The target was a phage gp6-like head-tail connector protein from Alphaproteobacteria: MRRTIVQPASLAGEPLGELKSWLGITRPADDTMLVALLEASHALCEAFTGRVPLAQLVEEELPFLGGAHDLAVEPVRALVSVEEIADDATRLPLAGEDYDFAIAAGGRARISFSSRGDGRTLAVRVEAGIAADWASLPPPLRQGIIRLAAHHFRERDRPAEARSAQAGVAAPASVTALWLPWRVRKLA

The starting binder was a 64-residue miniprotein: MSEDRKILSSIRSDMFKMLYEIYREDPPDGYFNPEDFAYAFKRIQESYERAFKKLKKESKKKKQ

Modelled complex:
């Protein structure tokens, strides 16, 4: 199953301002780097928790072979589209009567097919995320993202040789402790 | 500026090491899922690629 980001969450604006306030920075000279650090820290939060923090548009590919399929991304907020990808890569909407889509209370989504399809790939596009915007994101998730970005910014002056010699790099415990209550564990 | 890009590349390496440690020590699925790891890796890589492009553009403006 392949997932792609169709439209990523933006970490410019409020998140950048909050990080700059945390670091005591007022000038824009580092803004591009700071936004990159925020975006990567957001992705690490997603990896650690198993949940998308800020809402983004995600597409998952599934085989059109019938049965029920759970989407990997969570929490799903809304279904956007279901398309069949033809052999020539054109996309055709799947008729609504050909599938059933459900979002459970915890944000896990399932798509079910009433008939066996033609074996082509389906592209299922959803909006997924815990919060629609930065202000709505639970404070521990915001703080962990800010602290991790700040950690890397403070470490930017370390020699590359010192970083290369370090075998493992654990995320700071203060960061992962903030994220831990949100962590979802999936058992196959 | 080339220096900013070098710094960002070095930090990216640290984040990939952190990602690997997450999936090695306590993976979300209870086992190492290579598709989940590849997706997370791609997420971080794409973020840095956008930043690299922007930093390159800012460097050209400074030279002009």
């Amino acid at each position: 199953m392949r997932r792609t980001i169709v439209q990523p969450a933006s970490l410019a604006g409020e998140p950048l301002g909050e990080l700059k306030s945390w670091l005591g920075i007022t000038r824009p000279a580092d803004d591009t780097m700071l936004v990159a650090l925020l975006e990567a820290s957001h992705a690490l939060c997603e990896a650690f928790t198993g949940r998308v923090p800020l809402a983004q548009l995600v597409e998952e590919e599934l085989p059109f072979l019938g049965g029920a399929h759970d989407l990997a991304v969570e929490p799903v907020r809304a279904l956007v589209s279901v398309e069949e990808i033809a052999d020539d890569a054109t996309r055709l909407p799947l008729a609504g009567e050909d599938y059933d889509f459900a979002i459970a209370a915890g944000g896990r989504a399932r798509i079910s097919f009433s008939s066996r399809g033609d074996g082509r790939t389906l592209a299922v596009r959803v909006e997924a995320g815990i919060a629609a915007d930065w202000a709505s994101l639970p404070p521990p998730l915001r703080q962990g993202i800010i602290r991790l970005a700040a950690h890397h910014f403070r470490e930017r002056d370390r020699p590359a040789e010192a970083r290369s010699a370090q075998a493992g790099v654990a995320a700071p415990a203060s960061v992962t402790a903030l994220w831990l209550p949100w962590r979802v564990r999936k058992l196959a | 500026m080339s220096e900013d890009r070098k710094i960002l590349s070095s930090i990216r390496s640290d984040m990939f090491k952190m990602l690997y440690e997450i999936y090695r020590e306590d993976p979300p699925d209870g086992y190492f899922n290579p598709e989940d790891f590849a997706y997370a890796f791609k997420r971080i890589q794409e973020s840095y690629e956008r930043a690299f492009k922007k930093l390159k553009k800012e460097s050209k403006k400074k030279k002009q």

The binder laid two helices and their connecting loop across a largely helical site. At its center were the target's Leu37, Ala40, Leu44, Phe48 and His152. Around these lay charged target residues, including Arg3, Glu39, Glu46, Arg156 and Arg163, and a tail carrying Arg183, Arg185 and Lys186. All structures and binding outcomes described here were computed, and none was measured.

The first design made the swap Lys17Met in the binder's first helix. The lysine had hydrogen-bonded to the target's backbone at Arg163 and Gln166 and rested against Val169. The result was flagged as probably indistinguishable in binding from the start, which remained the working design. Methionine only grazed the target's Gly168 and Val169, so the lost hydrogen bonds had apparently contributed little.

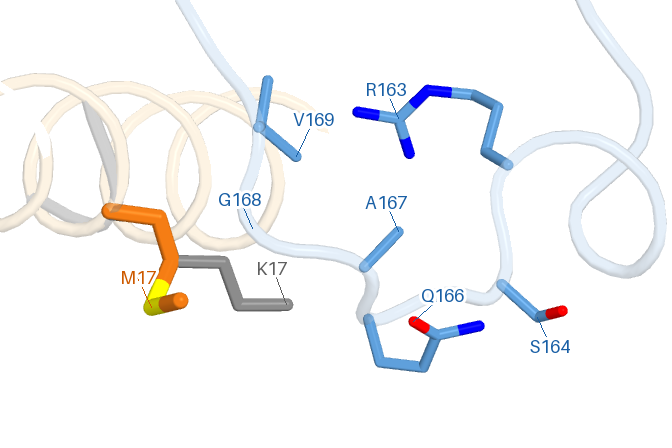
Lys17Met near the target's Arg163, Gln166 and Val169, with the old side chain in gray, the new one in orange and target residues in blue. The close-ups each come from a single predicted structure, whose polar contacts are dashed; the text follows the consensus of the predictions, so the two can differ.

The next design combined Asp29Gln in the loop with Tyr39Glu and Arg50Leu in the second helix. Asp29 had brushed the target's Lys186, Tyr39 had lain against its Arg3 and Ile5, and Arg50 had formed a salt bridge with its Glu39. For predicted binding, the combination was severely detrimental and was dropped. Gln29 leaned on Lys186, but Glu39 of the binder kept only Arg3, and Leu50 found no steady partner. Losing both an aromatic contact and a charge pair could explain the decline, though the swaps' shares could not be separated.

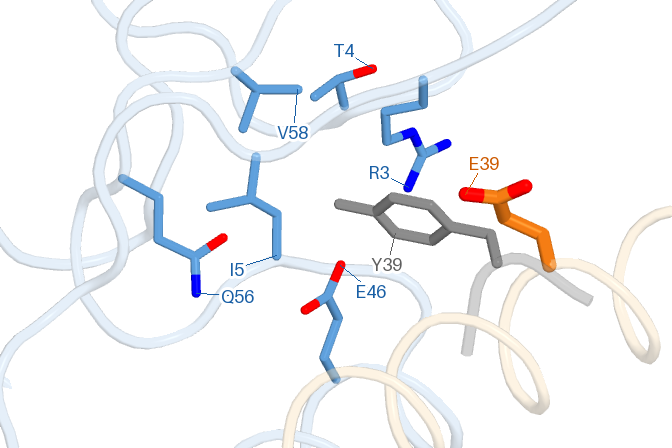
Tyr39Glu beside the target's Arg3, Ile5 and Glu46.

Pro28Tyr replaced a loop proline that had shared a backbone hydrogen bond with the target's Lys186. This swap made the modelled binder hold the target no differently, and it was not kept. Tyrosine settled against the target's Arg185, while the binder's Asp26 lost contacts with Arg183 and Arg185. Gain and loss may have cancelled.

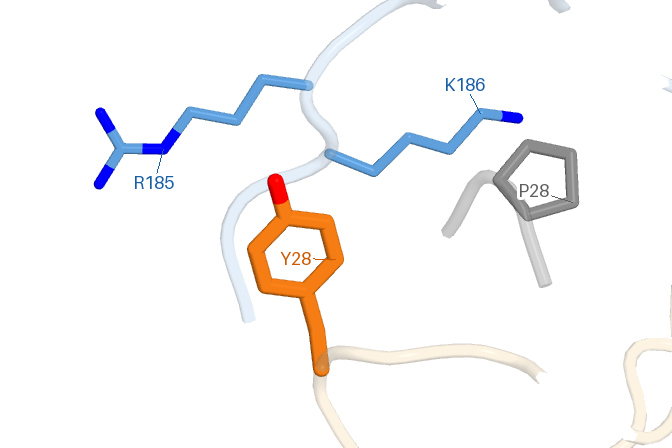
Pro28Tyr by the target's Arg185 and Lys186, with the old binder laid onto the new pose.

Met18Gln changed a first-helix residue nestled among the target's Leu44, Leu148, His152 and Val169 through Ala171. Compared with the working design, it produced tighter predicted binding and was carried forward. Glutamine stayed against the target's Ala170 and Ala171 and hydrogen-bonded to His152, while the binder's Ile22 picked up Leu44. An amide is about as long as methionine's side chain, and satisfying the histidine probably outweighed the nonpolar contact given up.

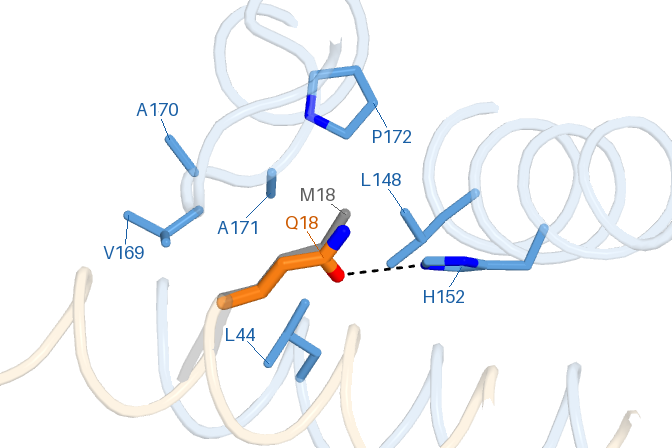
Met18Gln among the target's Leu44, His152, Ala170 and Ala171.

Met15Asp, Pro28Gln and Arg43Tyr came together. Met15 had covered the target's Ala40, Leu44 and His152, and Pro28 had skimmed its tail. Arg43 had touched the target's Ile5 and Ala43, paired with Glu46 and hydrogen-bonded to Gln56. Given these swaps, the model expected greatly diminished binding, and they were discarded. It could not place the binder reliably, so the new contacts were unknown. Burying a charge at position 15 and removing the arginine's polar links were both plausible causes.

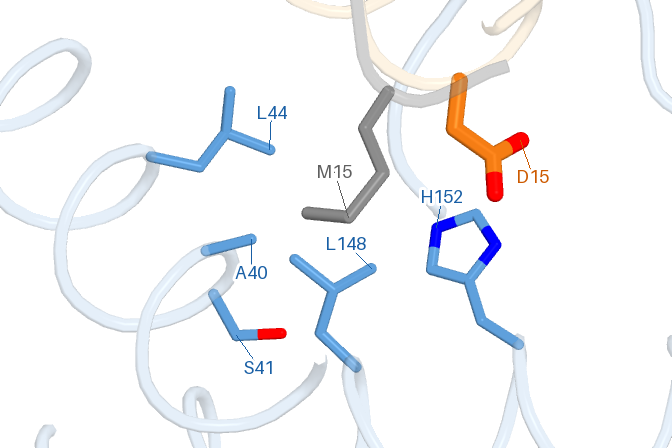
Met15Asp near the target's Ala40, Leu44 and His152, with the variant laid onto the earlier design's pose.

Leu8Val shortened a first-helix side chain that had rested on the target's Ala36. The design was flagged as probably far looser than the working design and set aside. Valine made no lasting target contact, and the binder's Asp4 lost the target's Met33. Valine has less reach than leucine and suits helices less well, and either may have unsettled this end of the interface.

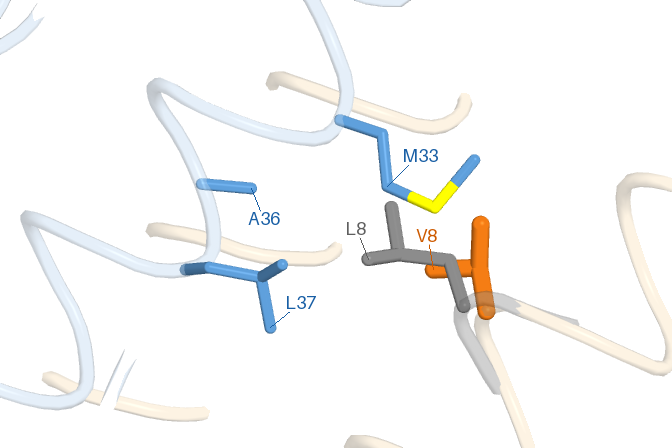
Leu8Val opposite the target's Met33, Ala36 and Leu37.

Another design joined Ile7Gln, Ile11Leu and Tyr31Arg. Ile7 had touched the target's Met33 and Arg156, Ile11 had touched its Leu37 and His152, and Tyr31 in the loop had no regular partner. As far as predicted binding went, the trio was neutral and was not adopted. Gln7 retained Arg156, Leu11 kept both partners and added the target's Glu155 and Arg156, and Arg31 stayed free. Leucine seemed to preserve the nonpolar fit at position 11.

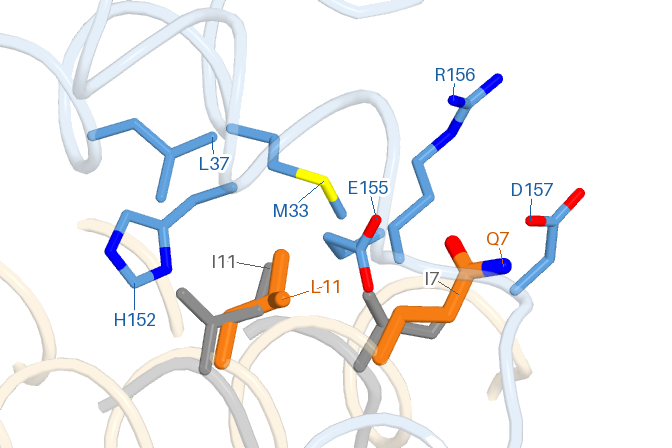
Ile11Leu and Ile7Gln near the target's Met33, Leu37, His152 and Arg156.

Tyr23Glu, Asp26Glu and Lys54Gln followed. Tyr23 had grazed the target's Ala47, Asp26 had formed salt bridges with its Arg183 and Arg185 plus a backbone hydrogen bond to Arg183, and Lys54 had leaned on its Thr32. These swaps made the binder far worse in the prediction and were rejected. Glu23 lost touch with the target, Glu26 kept only the Arg183 salt bridge, and Gln54 still met Thr32. The longer acid may have fitted the arginine pair poorly, but no design tested it alone.

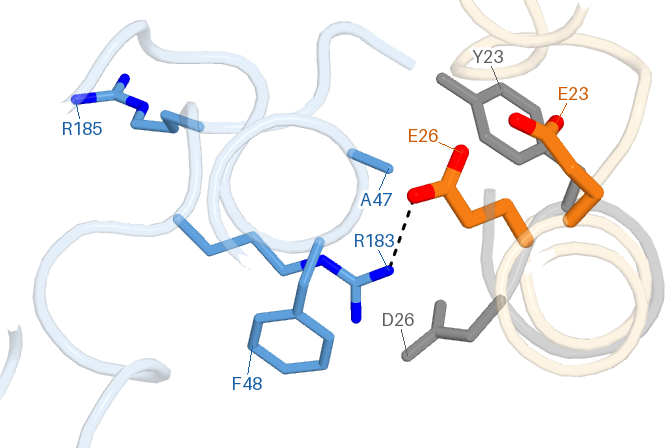
Asp26Glu and Tyr23Glu near the target's Ala47, Phe48, Arg183 and Arg185.

Tyr39Thr removed the ring that had lain against the target's Arg3 and Ile5. It produced looser predicted binding than the working design, which stayed in place. Threonine scarcely reached Arg3, and the binder's Arg43 lost its hydrogen bond to the target's Gln56. Like glutamate earlier, threonine missed Ile5, suggesting that this strand called for a broad side chain.

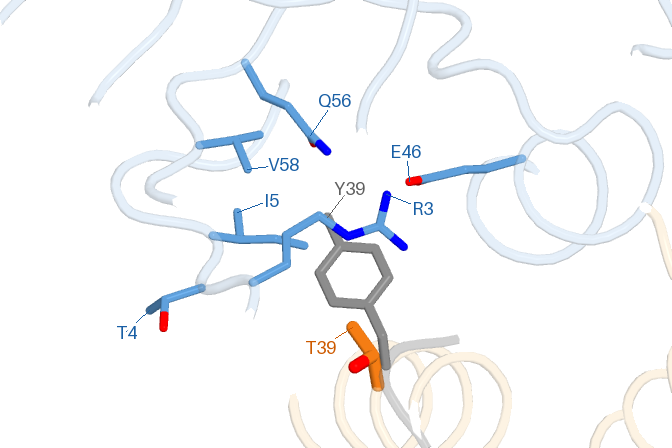
Tyr39Thr facing the target's Arg3, Ile5 and Gln56.

Ile7Gln was then tried alone, replacing the isoleucine that touched the target's Met33 and Arg156. The model expected essentially unaltered binding, so the working design stood. Glutamine kept Arg156 and hydrogen-bonded to the target's Asp157, while the binder's Leu8 shifted from Ala36 to Met33. This edge position appeared to accept either polar or nonpolar contact.

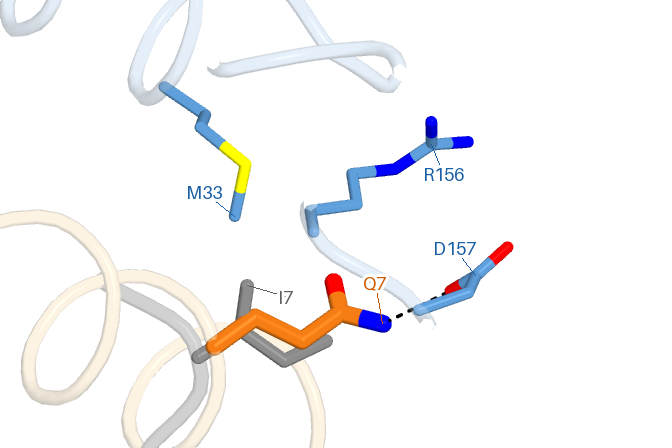
Ile7Gln beside the target's Met33, Arg156 and Asp157.

Ser47Arg enlarged a second-helix residue that had sat against the target's Glu39. It was flagged as probably looser than the working design and left behind. Arginine formed a salt bridge with Glu39 and reached the target's Pro8, so the contacts did not explain the loss. Perhaps restraining a long side chain cost more than the charge pair returned, particularly with the binder's Arg50 nearby.

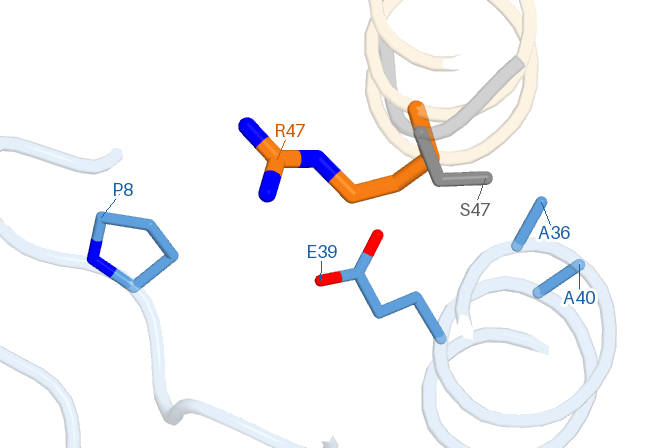
Ser47Arg by the target's Pro8 and Glu39.

Ile22Val trimmed a first-helix residue in contact with the target's Leu44 and Phe48. In the prediction, this swap was neutral for binding, and isoleucine was retained. Valine gave up Leu44 but held Phe48, which was apparently enough.

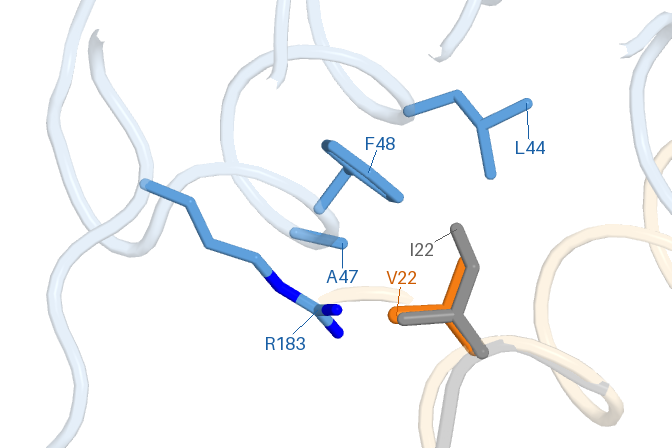
Ile22Val near the target's Leu44 and Phe48.

Leu19Gln put an amide in place of a first-helix leucine that had pressed on the target's Leu44. It made the modelled binder grip the target far less well and was not kept. Glutamine only brushed the target's Leu44 and Ala47. Unlike Gln18, it found no hydrogen-bond partner on the target, so nothing seemed to repay the lost hydrophobic packing.

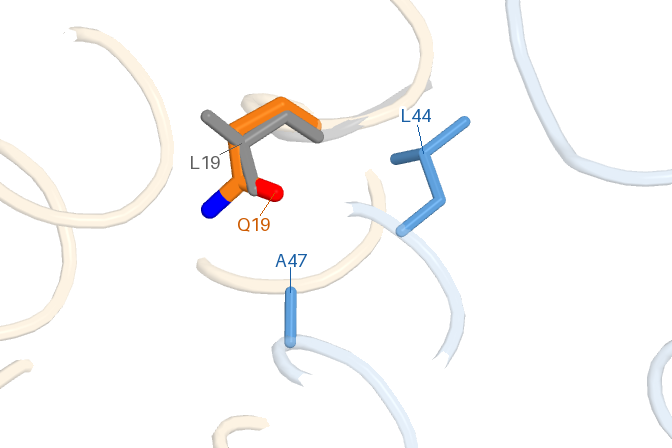
Leu19Gln opposite the target's Leu44 and Ala47.

Ile7Gln returned alongside two loop swaps, Pro28Gly and Gly30Val. Ile7 had touched the target's Met33 and Arg156, Pro28 had skimmed its tail, and Gly30 had made no steady contact. Together they produced tighter predicted binding, giving a new working design that also carried Gln18. Gln7 kept Arg156, and Gly28 was free of the target. Val30 lay against the target's Arg185 and formed a backbone hydrogen bond with Lys186, while the binder's Tyr31 gained Arg183. Since Ile7Gln alone had been neutral, the gain probably came from the loop, though neither swap there could be credited individually.

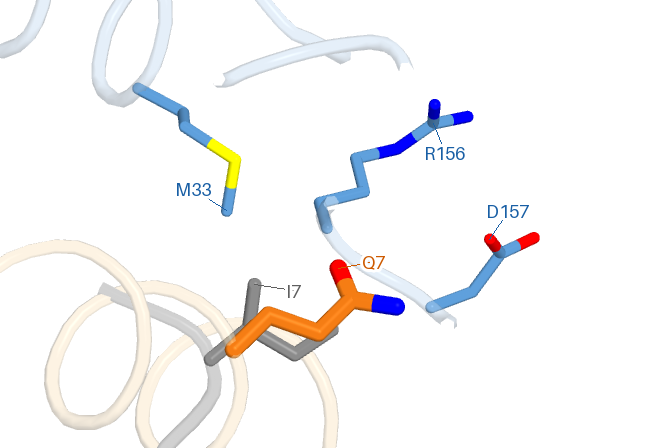
Ile7Gln near the target's Met33, Arg156 and Asp157.

Asp29Val altered a loop residue that had only grazed the target's Lys186. Given this swap, the model expected diminished binding, and aspartate stayed. Val29 had no stable target contact, the binder's Val30 lost Arg185 and Lys186, and its Tyr31 lost Arg183. The aspartate may have helped shape the loop so that its neighbors could reach the tail.

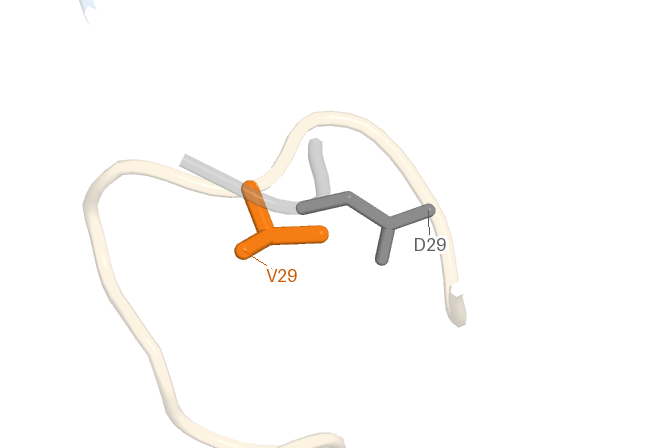
Asp29Val, with no target residue close enough to be drawn.

The best design carried Ile7Gln, Met18Gln, Pro28Gly and Gly30Val, and was predicted to bind far better than the start, with a confidently modelled interface: MSEDRKQLSSIRSDMFKQLYEIYREDPGDVYFNPEDFAYAFKRIQESYERAFKKLKKESKKKKQ

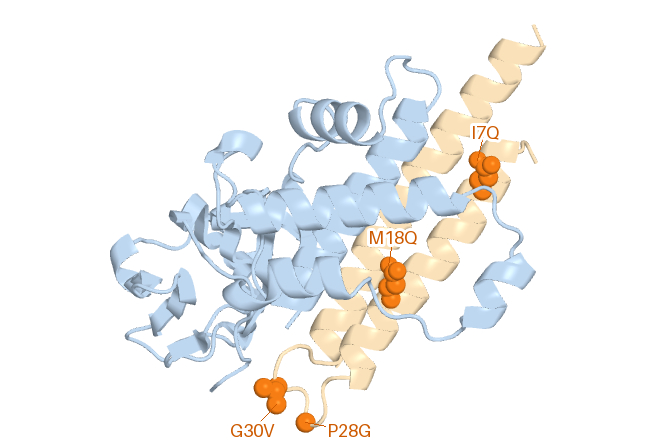
The whole final complex, with the target in pale blue, the binder in pale orange and the side chains that differ from the start as orange spheres.

For this target, the predictions favored leucine at binder positions 8 and 19, facing the target's Met33 and Leu44, and glutamine at 18 to hydrogen-bond with His152. Nonpolar residues at binder positions 11, 15 and 22 completed the central contact. On the second helix, they favored a broad ring at 39 against the target's Arg3 and Ile5, and a small residue at 47. Salt bridges from the binder's Asp14, Arg43 and Arg50 to the target's Arg163, Glu46 and Glu39 persisted, although none was tested alone. The favored loop had Gly28, Asp29 and Val30, with Val30 and Tyr31 against the target's basic tail. Binder positions 7 and 17 tolerated change. The predictions disfavored shortening Leu8 or Tyr39, placing an unpartnered polar group against the target's Leu44, putting arginine at 47, and replacing the binder's Asp29 with valine.